# A two-helix minibinder against Ignicoccus SRP19

Let's begin with a tryptophan. It sits in a loop of our target, just past a strand and just before a helical stretch carrying a glutamine and a tyrosine. The target is the signal recognition particle 19 kDa protein from Ignicoccus, and facing it is a 78-residue minibinder made of two helices.

Here is the target: MTLKKYKGKYVILWPQYFDSSLSRKEGRRVPRELAVARPSQKELLEVAAALGLEAKPLEGKYPREWWNKEGPVLVEKRGSKREVITLLAKELRRRRYGK

And here is the starting binder: QKEELLEEIEEMIFSIKNDIKIYFELVEILEEMIKDSGSGSGSDSDIDDLIDNIMDMLHFIRQRAKSLIKAFKKFLSQ

A model of the two together, with the target as the first chain:
């Protein structure tokens, strides 16, 4: 994948950013009250789509279809990376917990 | 069983190689953005976010390498 044509247009978001079971040292980027248990790459893609943000898996093609559930996503940068993280976190919790 | 673990290890290695390739691509983009900022057209916020992307890419490459080591130890123990 060549990322140069996306210069300044996307952020890289990891499912671990939103994982309530992880410490901030382990990769969590949101407060636990904005996190969910063990979020997946697929969920991040669905959440971004629900918010009208272009998104795709960051990783390239792999030999096995099922193996990478924890990989990062490339998400349209609408505002700062922190703002995009907050938007996704709120929508992810709404989808998981109805809030 | 043993063959499935070997396939998992191979996929982990492939994933780490891909992550490293992406890391270097991000560094090239950072160089371009810094060069453009010197001309007065770049955004400092976009540069900061790119640096954050790069730093977290390194962090998670390290975590995947730890997972690979664990899988490899399991494979060697048969």
């Amino acid at each position: 994948m060549t990322l140069k044509k996306y210069k300044g247009k996307y952020v890289i978001l990891w499912p671990q950013y939103f994982d309530s079971s992880l410490s901030r040292k382990e990769g969590r980027r949101v407060p636990r009250e904005l996190a969910v248990a063990r979020p997946s790459q697929k969920e991040l893609l669905e959440v971004a789509a629900a918010l009208g943000l272009e998104a795709k898996p960051l990783e390239g093609k792999y030999p096995r279809e099922w193996w990478n559930k924890e990989g990062p996503v490339l998400v349209e940068k609408r505002g700062s990376k922190r703002e995009v993280i907050t938007l996704l976190a709120k929508e992810l919790r709404r989808r998981r917990y109805g809030k | 069983q043993k063959e499935e673990l070997l396939e998992e290890i191979e996929e982990m290695i492939f994933s780490i190689k891909n992550d490293i390739k992406i890391y270097f691509e991000l560094v090239e983009i950072l160089e371009e953005m810094i060069k453009d900022s010197g001309s007065g057209s770049g955004s400092d916020s976009d540069i900061d976010d790119l640096i954050d992307n790069i730093m977290d890419m390194l962090h998670f490459i390290r975590q995947r390498a730890k997972s690979l080591i664990k899988a490899f130890k399991k494979f060697l123990s048969q």

The structures are computed, and every effect on binding comes from a calculation, with nothing measured at the bench. Each mutant changes one binder residue and is compared with the baseline, the best design up to that point.

## The target's N terminus and the second helix

We start with K to Q at position 21, and computed binding is essentially unchanged. This spot on the binder's first helix makes no lasting contact with the target as either lysine or glutamine. We keep the lysine.

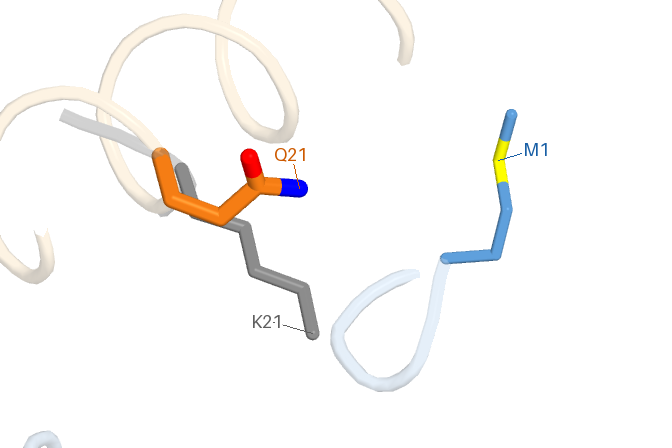
K to Q at position 21 near target M1, with the old side chain gray, the new one orange and the target blue. Throughout, dashed lines are the polar contacts of just the one model drawn; the description keeps to bonds found in a majority of the models.

One turn along, E to N at position 25 gives a poorer predicted binder. The glutamate hydrogen-bonds to the backbone of target L3, while asparagine only rests against target M1 and L3. Binder L26 also loses touch with that leucine. The shorter, neutral side chain probably cannot reach the backbone in the same way, so E25 stays.

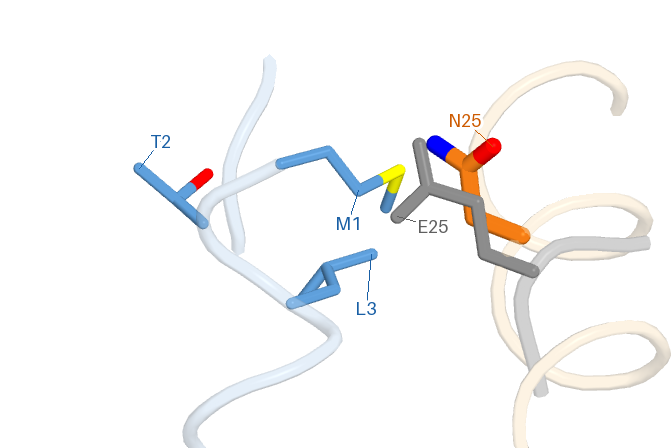
E to N at position 25, with target M1, T2 and L3.

Over on the second helix, H to F at position 59 is more likely to bind, by the model. Histidine offers a hydrogen bond to the backbone of target E26, and phenylalanine trades it for packing against target E26 and G27. Glycine has no side chain, so it leaves backbone exposed for a flat ring to cover, which may be worth more than an exposed hydrogen bond. This mutant becomes the baseline.

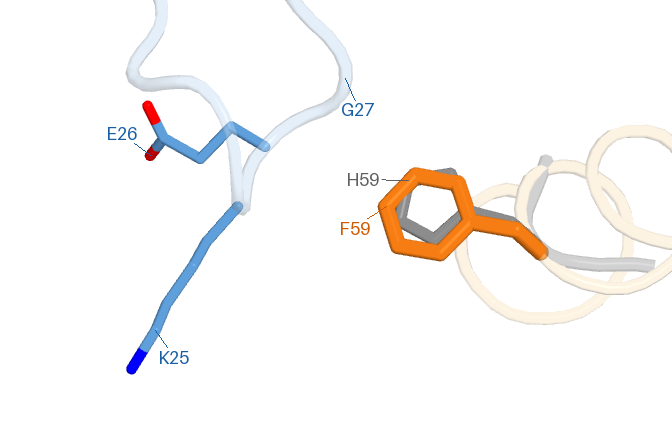
H to F at position 59, with target K25, E26 and G27.

With D to N at position 49, computed binding goes down. The aspartate lies against target K77 and K81, forming a salt bridge to K77 and a hydrogen bond to the backbone of K81. Asparagine merely grazes target Y10, V11 and K81, and binder N53 loses its hydrogen bond to the backbone of target I12. The two side chains are nearly the same shape, so I suspect the charge is what matters. We keep D49.

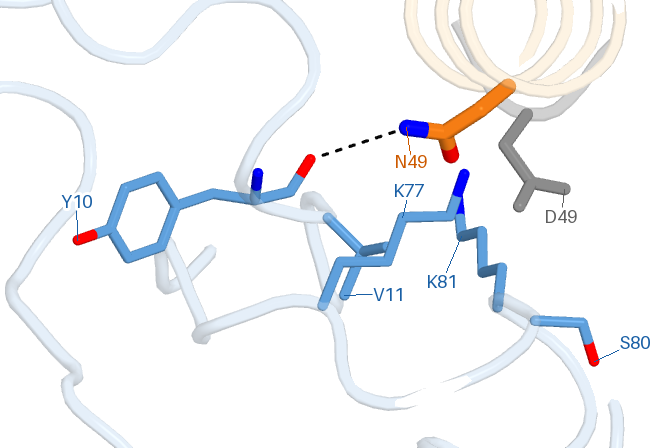
D to N at position 49, with target Y10, V11, K77, S80 and K81.

## The ends of the helices

Now take E to W at position 7, which leaves the prediction about where it was. Near the start of the first helix, a salt bridge to target R64 gives way to tryptophan packing on the same residue. Arginine can pair with an acid or lie against a ring, and here the exchange seems even. The baseline stands.

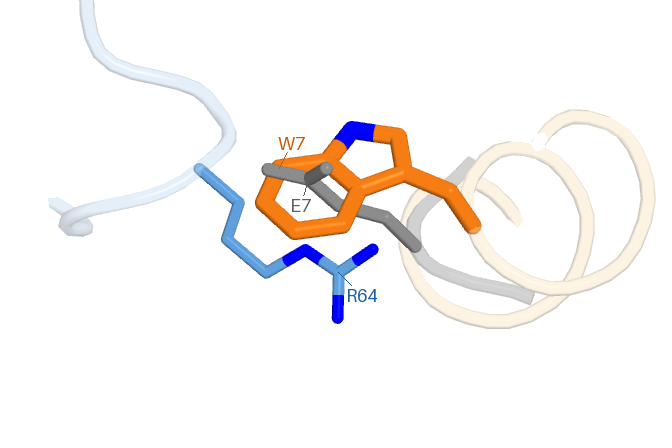
E to W at position 7, with target R64.

K to I at position 74 is expected neither to help nor to hurt. We are near the end of the second helix, where neither side chain holds on to the target, so the added hydrophobic surface finds no partner there. We leave it behind.

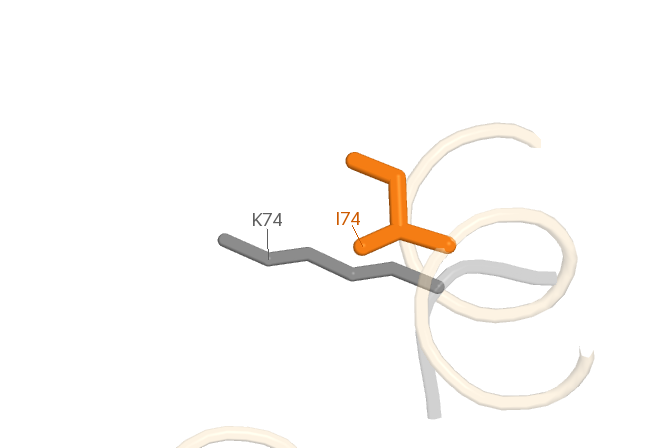
K to I at position 74, with no target residue close enough to draw.

What about D to R at position 36? Computed binding holds steady. At the far end of the first helix, the aspartate's salt bridge to target K7 disappears, and arginine finds no replacement. Binder M33 leaves that lysine too, while binder I22 and E25 gain packing on target L3. Either the bridge is worth little or the new packing compensates. The baseline keeps D36.

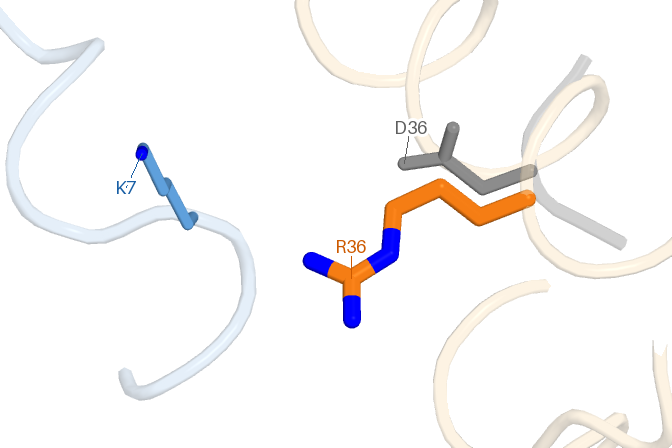
D to R at position 36, with target K7.

## Around the target's W14

F to Y at position 60 makes a much poorer predicted binder. This brings us to our opening tryptophan, target W14, which the binder's phenylalanine touches along with target Q16 and Y17. Tyrosine keeps W14 and Q16 but loses Y17, and binder D52 stops packing on target K81. The only addition is a hydroxyl, so the site may demand a very particular fit. F60 stays.

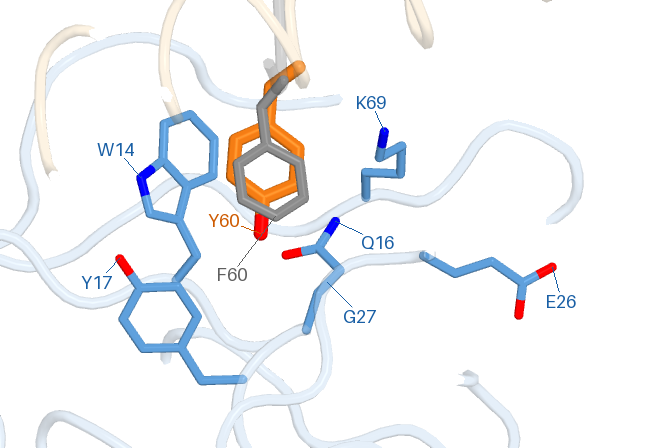
F to Y at position 60, with target W14, Q16, Y17, E26, G27 and K69.

A turn further on, R to Y at position 64 is about as likely to bind as the baseline, by the model. The binder's arginine touches target W14 and forms a salt bridge with target E59. Tyrosine gives up the bridge, stays on W14 and reaches target W66 and K69. Broader packing apparently offsets the lost charge pair, and we do not adopt it.

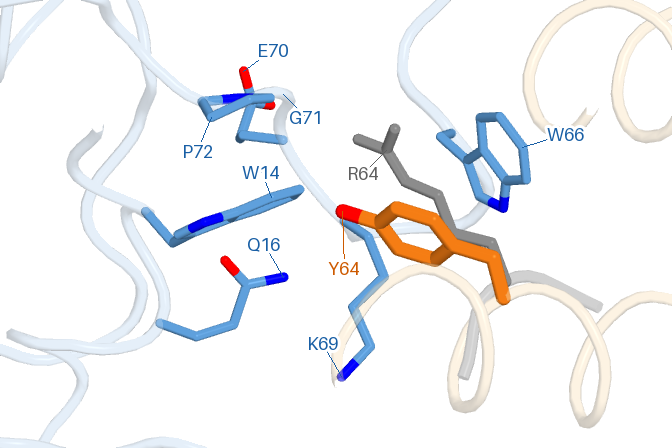
R to Y at position 64, with target W14, Q16, W66, K69 and E70.

## Along the first helix

L to I at position 26 is expected to hurt. Both side chains sit against target L3 and I12, so the contacts do not explain the drop. Isoleucine branches right beside the backbone, which could be awkward in this helix, but that is a guess. We retain leucine.

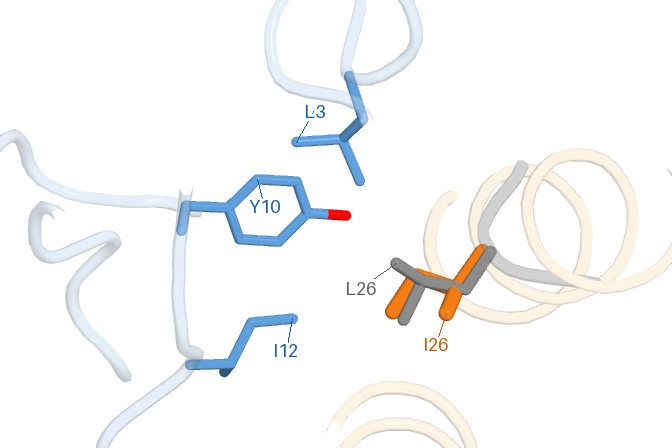
L to I at position 26, with target L3, Y10 and I12.

For E to L at position 11, the model sees no real difference. Glutamate lies against target R64 and W66 and makes a salt bridge to the arginine, whereas leucine only brushes W66. That suggests this charge pair is dispensable, though with nothing gained, E11 remains.

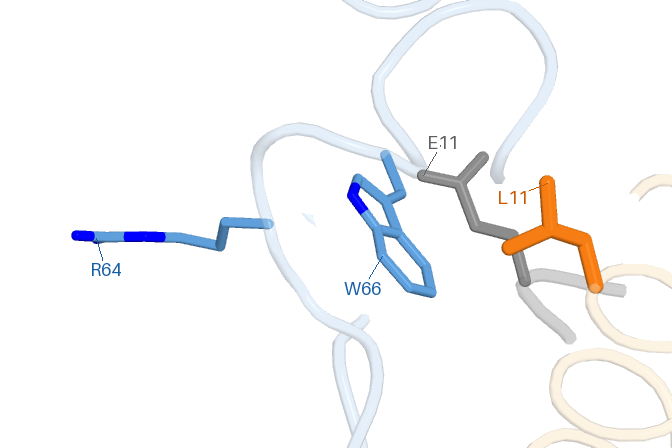
E to L at position 11, with target R64 and W66.

Nearby, E to L at position 8 also leaves computed binding level. Glutamate already touches target W66, and leucine keeps that contact while adding target R64. A little more packing on this loop seems to buy nothing, and the baseline is unchanged.

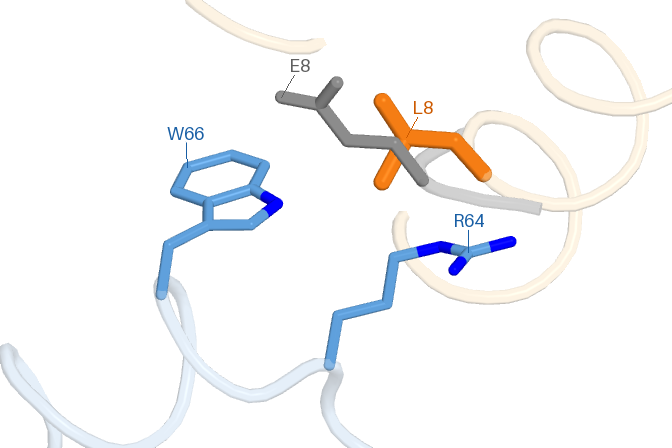
E to L at position 8, with target R64 and W66.

Next comes L to S at position 26, and it is roughly as good a predicted binder as the baseline. Leucine's packing on target L3 and I12 dwindles to light contact with those residues and target Y10. Elsewhere, binder D46 gains a salt bridge to target K9, and binder N53 meets target V11, which may compensate. Since serine is tolerated and isoleucine is not, hydrophobic bulk alone cannot explain this position. Leucine stays.

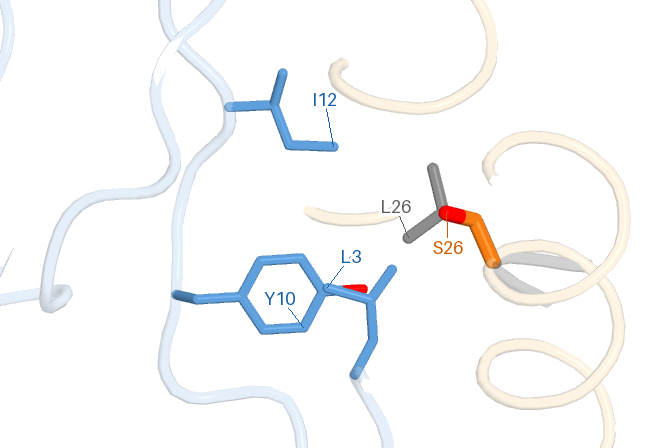
L to S at position 26, with target L3, Y10 and I12.

## The aromatic surfaces

With F to R at position 60, computed binding falls sharply. Of phenylalanine's partners on the target, arginine holds W14 and lets go of Q16 and Y17. Binder E25 also loses its hydrogen bond to target L3. A flexible, charged chain is presumably a poor substitute for a rigid, nonpolar ring here, and we discard it.

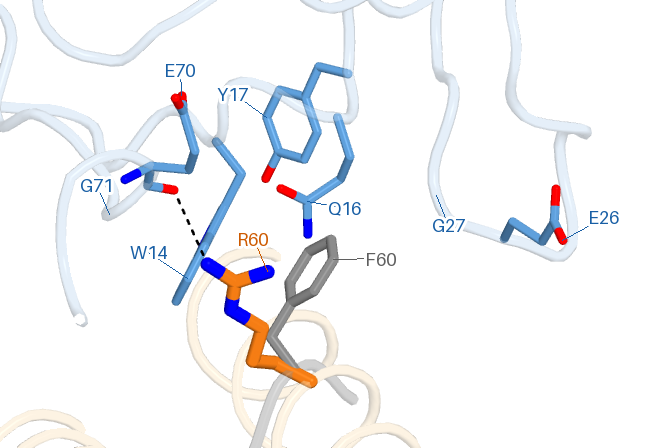
F to R at position 60, with target W14, Q16, Y17, E26, G27 and E70.

F to M at position 60 is far less likely to bind too, by the model. Methionine is nonpolar and reaches target W14 and Q16, but it misses Y17. As with tyrosine and arginine, binder D52 no longer packs on target K81. I infer that being aromatic or hydrophobic is not enough, and that phenylalanine's exact shape helps seat the helix. We keep it.

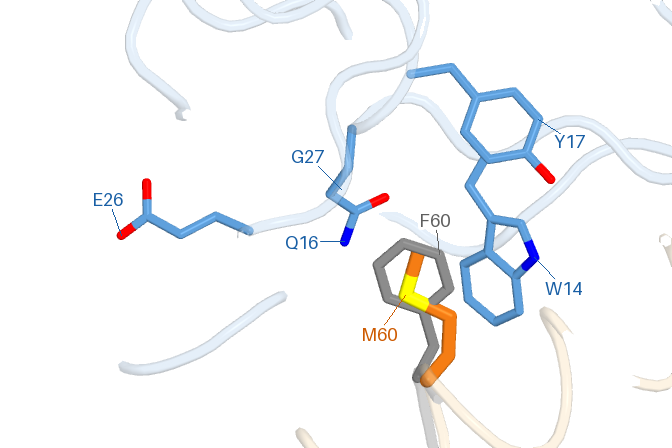
F to M at position 60, with target W14, Q16, Y17, E26 and G27.

Back on the first helix, M to V at position 12 has no appreciable effect on predicted binding. Methionine reaches target W67, while the shorter valine has no regular partner on the target. That contact seems to contribute little, and the baseline stands.

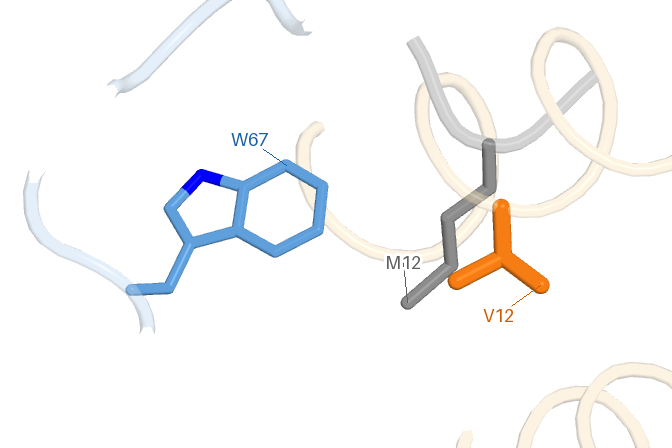
M to V at position 12, with target W67.

## The charged residues of the site

N to D at position 53 is expected to help. The binder's asparagine packs on target I12 and hydrogen-bonds both to its backbone and to target K81. Aspartate preserves the I12 contacts, adds packing on target V11 and turns the link to K81 into a salt bridge. This mirrors position 49: beside these lysines, the model prefers the acid to the amide, probably for its charge. We have a new baseline, carrying F59 and D53.

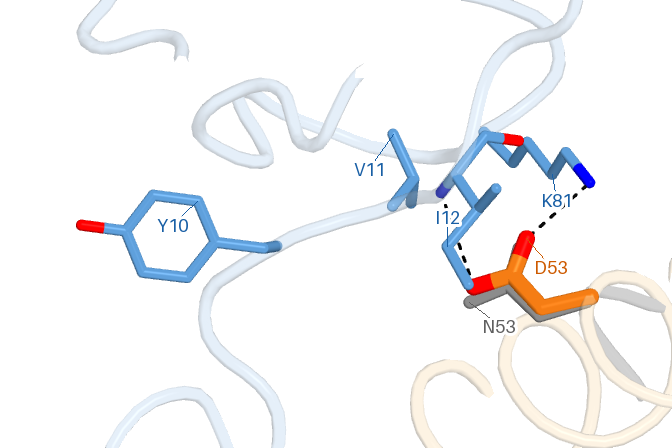
N to D at position 53, with target Y10, V11, I12 and K81.

On this background we revisit E to W at position 7, and again computed binding hardly moves. Glutamate now only skims target R64, while tryptophan packs against it. Binder F14 gains contact with target Y62, and binder S15 loses target W67. The changes seem to cancel, so E7 stays.

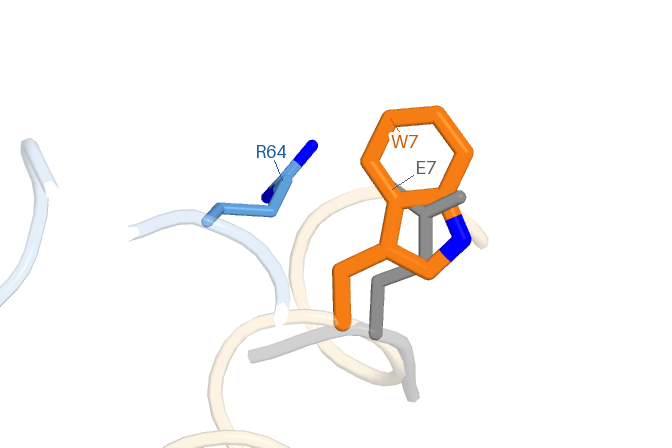
E to W at position 7 beside target R64, with the old binder laid onto the new pose.

D to K at position 19 yields a better predicted binder. In the baseline, this first-helix aspartate hydrogen-bonds to target Y62, and in the starting design it sits close to target E59, acid facing acid. Lysine forms a salt bridge with E59 and lays its long chain against E59 and W14. Binder N18 gains a hydrogen bond to E59 as well. Complementary charge and extra reach plausibly both contribute, and we carry K19 forward.

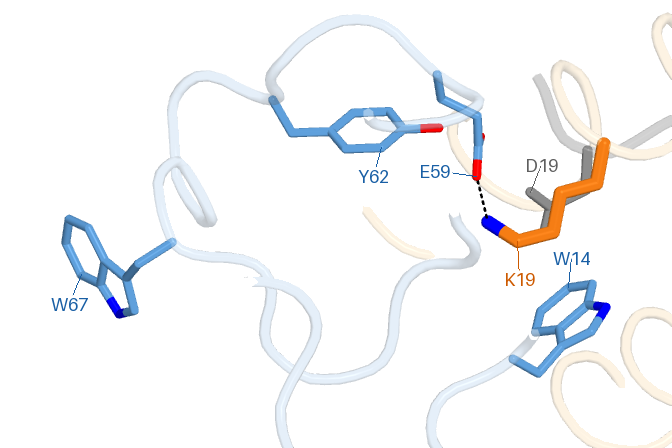
D to K at position 19, with target W14, E59, Y62 and W67.

## What the predictions favor

That mutant is our best design, combining H to F at position 59, N to D at position 53 and D to K at position 19. It is a far better predicted binder than the starting design, and the model is confident about its interface.

Here is its sequence: QKEELLEEIEEMIFSIKNKIKIYFELVEILEEMIKDSGSGSGSDSDIDDLIDDIMDMLFFIRQRAKSLIKAFKKFLSQ

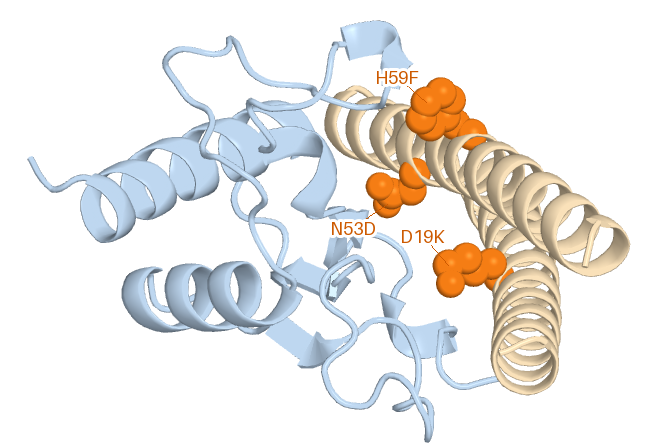
The whole final complex, with the target pale blue, the binder pale orange and the side chains that differ from the start as orange spheres.

So what does this target want? Above all, the predictions favor phenylalanine at binder position 60, against target W14 and Q16. Its contact with target Y17 is absent from the best design, so that contact is unlikely to be the whole reason. Next door, at position 59, they favor phenylalanine over histidine for covering target E26 and G27.

They also favor matching charges. That means aspartates at binder positions 49 and 53, facing target K77 and K81, and lysine at position 19, facing target E59. Binder D52 and D56 extend the acidic face toward target R29, though neither is tested here. At position 25, glutamate is preferred to asparagine, even though its hydrogen bond to target L3 does not persist in the best design.

By the model, the things to avoid are tyrosine, arginine or methionine at binder position 60, an amide in place of the acid at 49 or 53, and isoleucine at 26. The mutations tried near the ends of the helices make little predicted difference. What the model rewards most is a ring that fits beside the tryptophan, with complementary charges around it.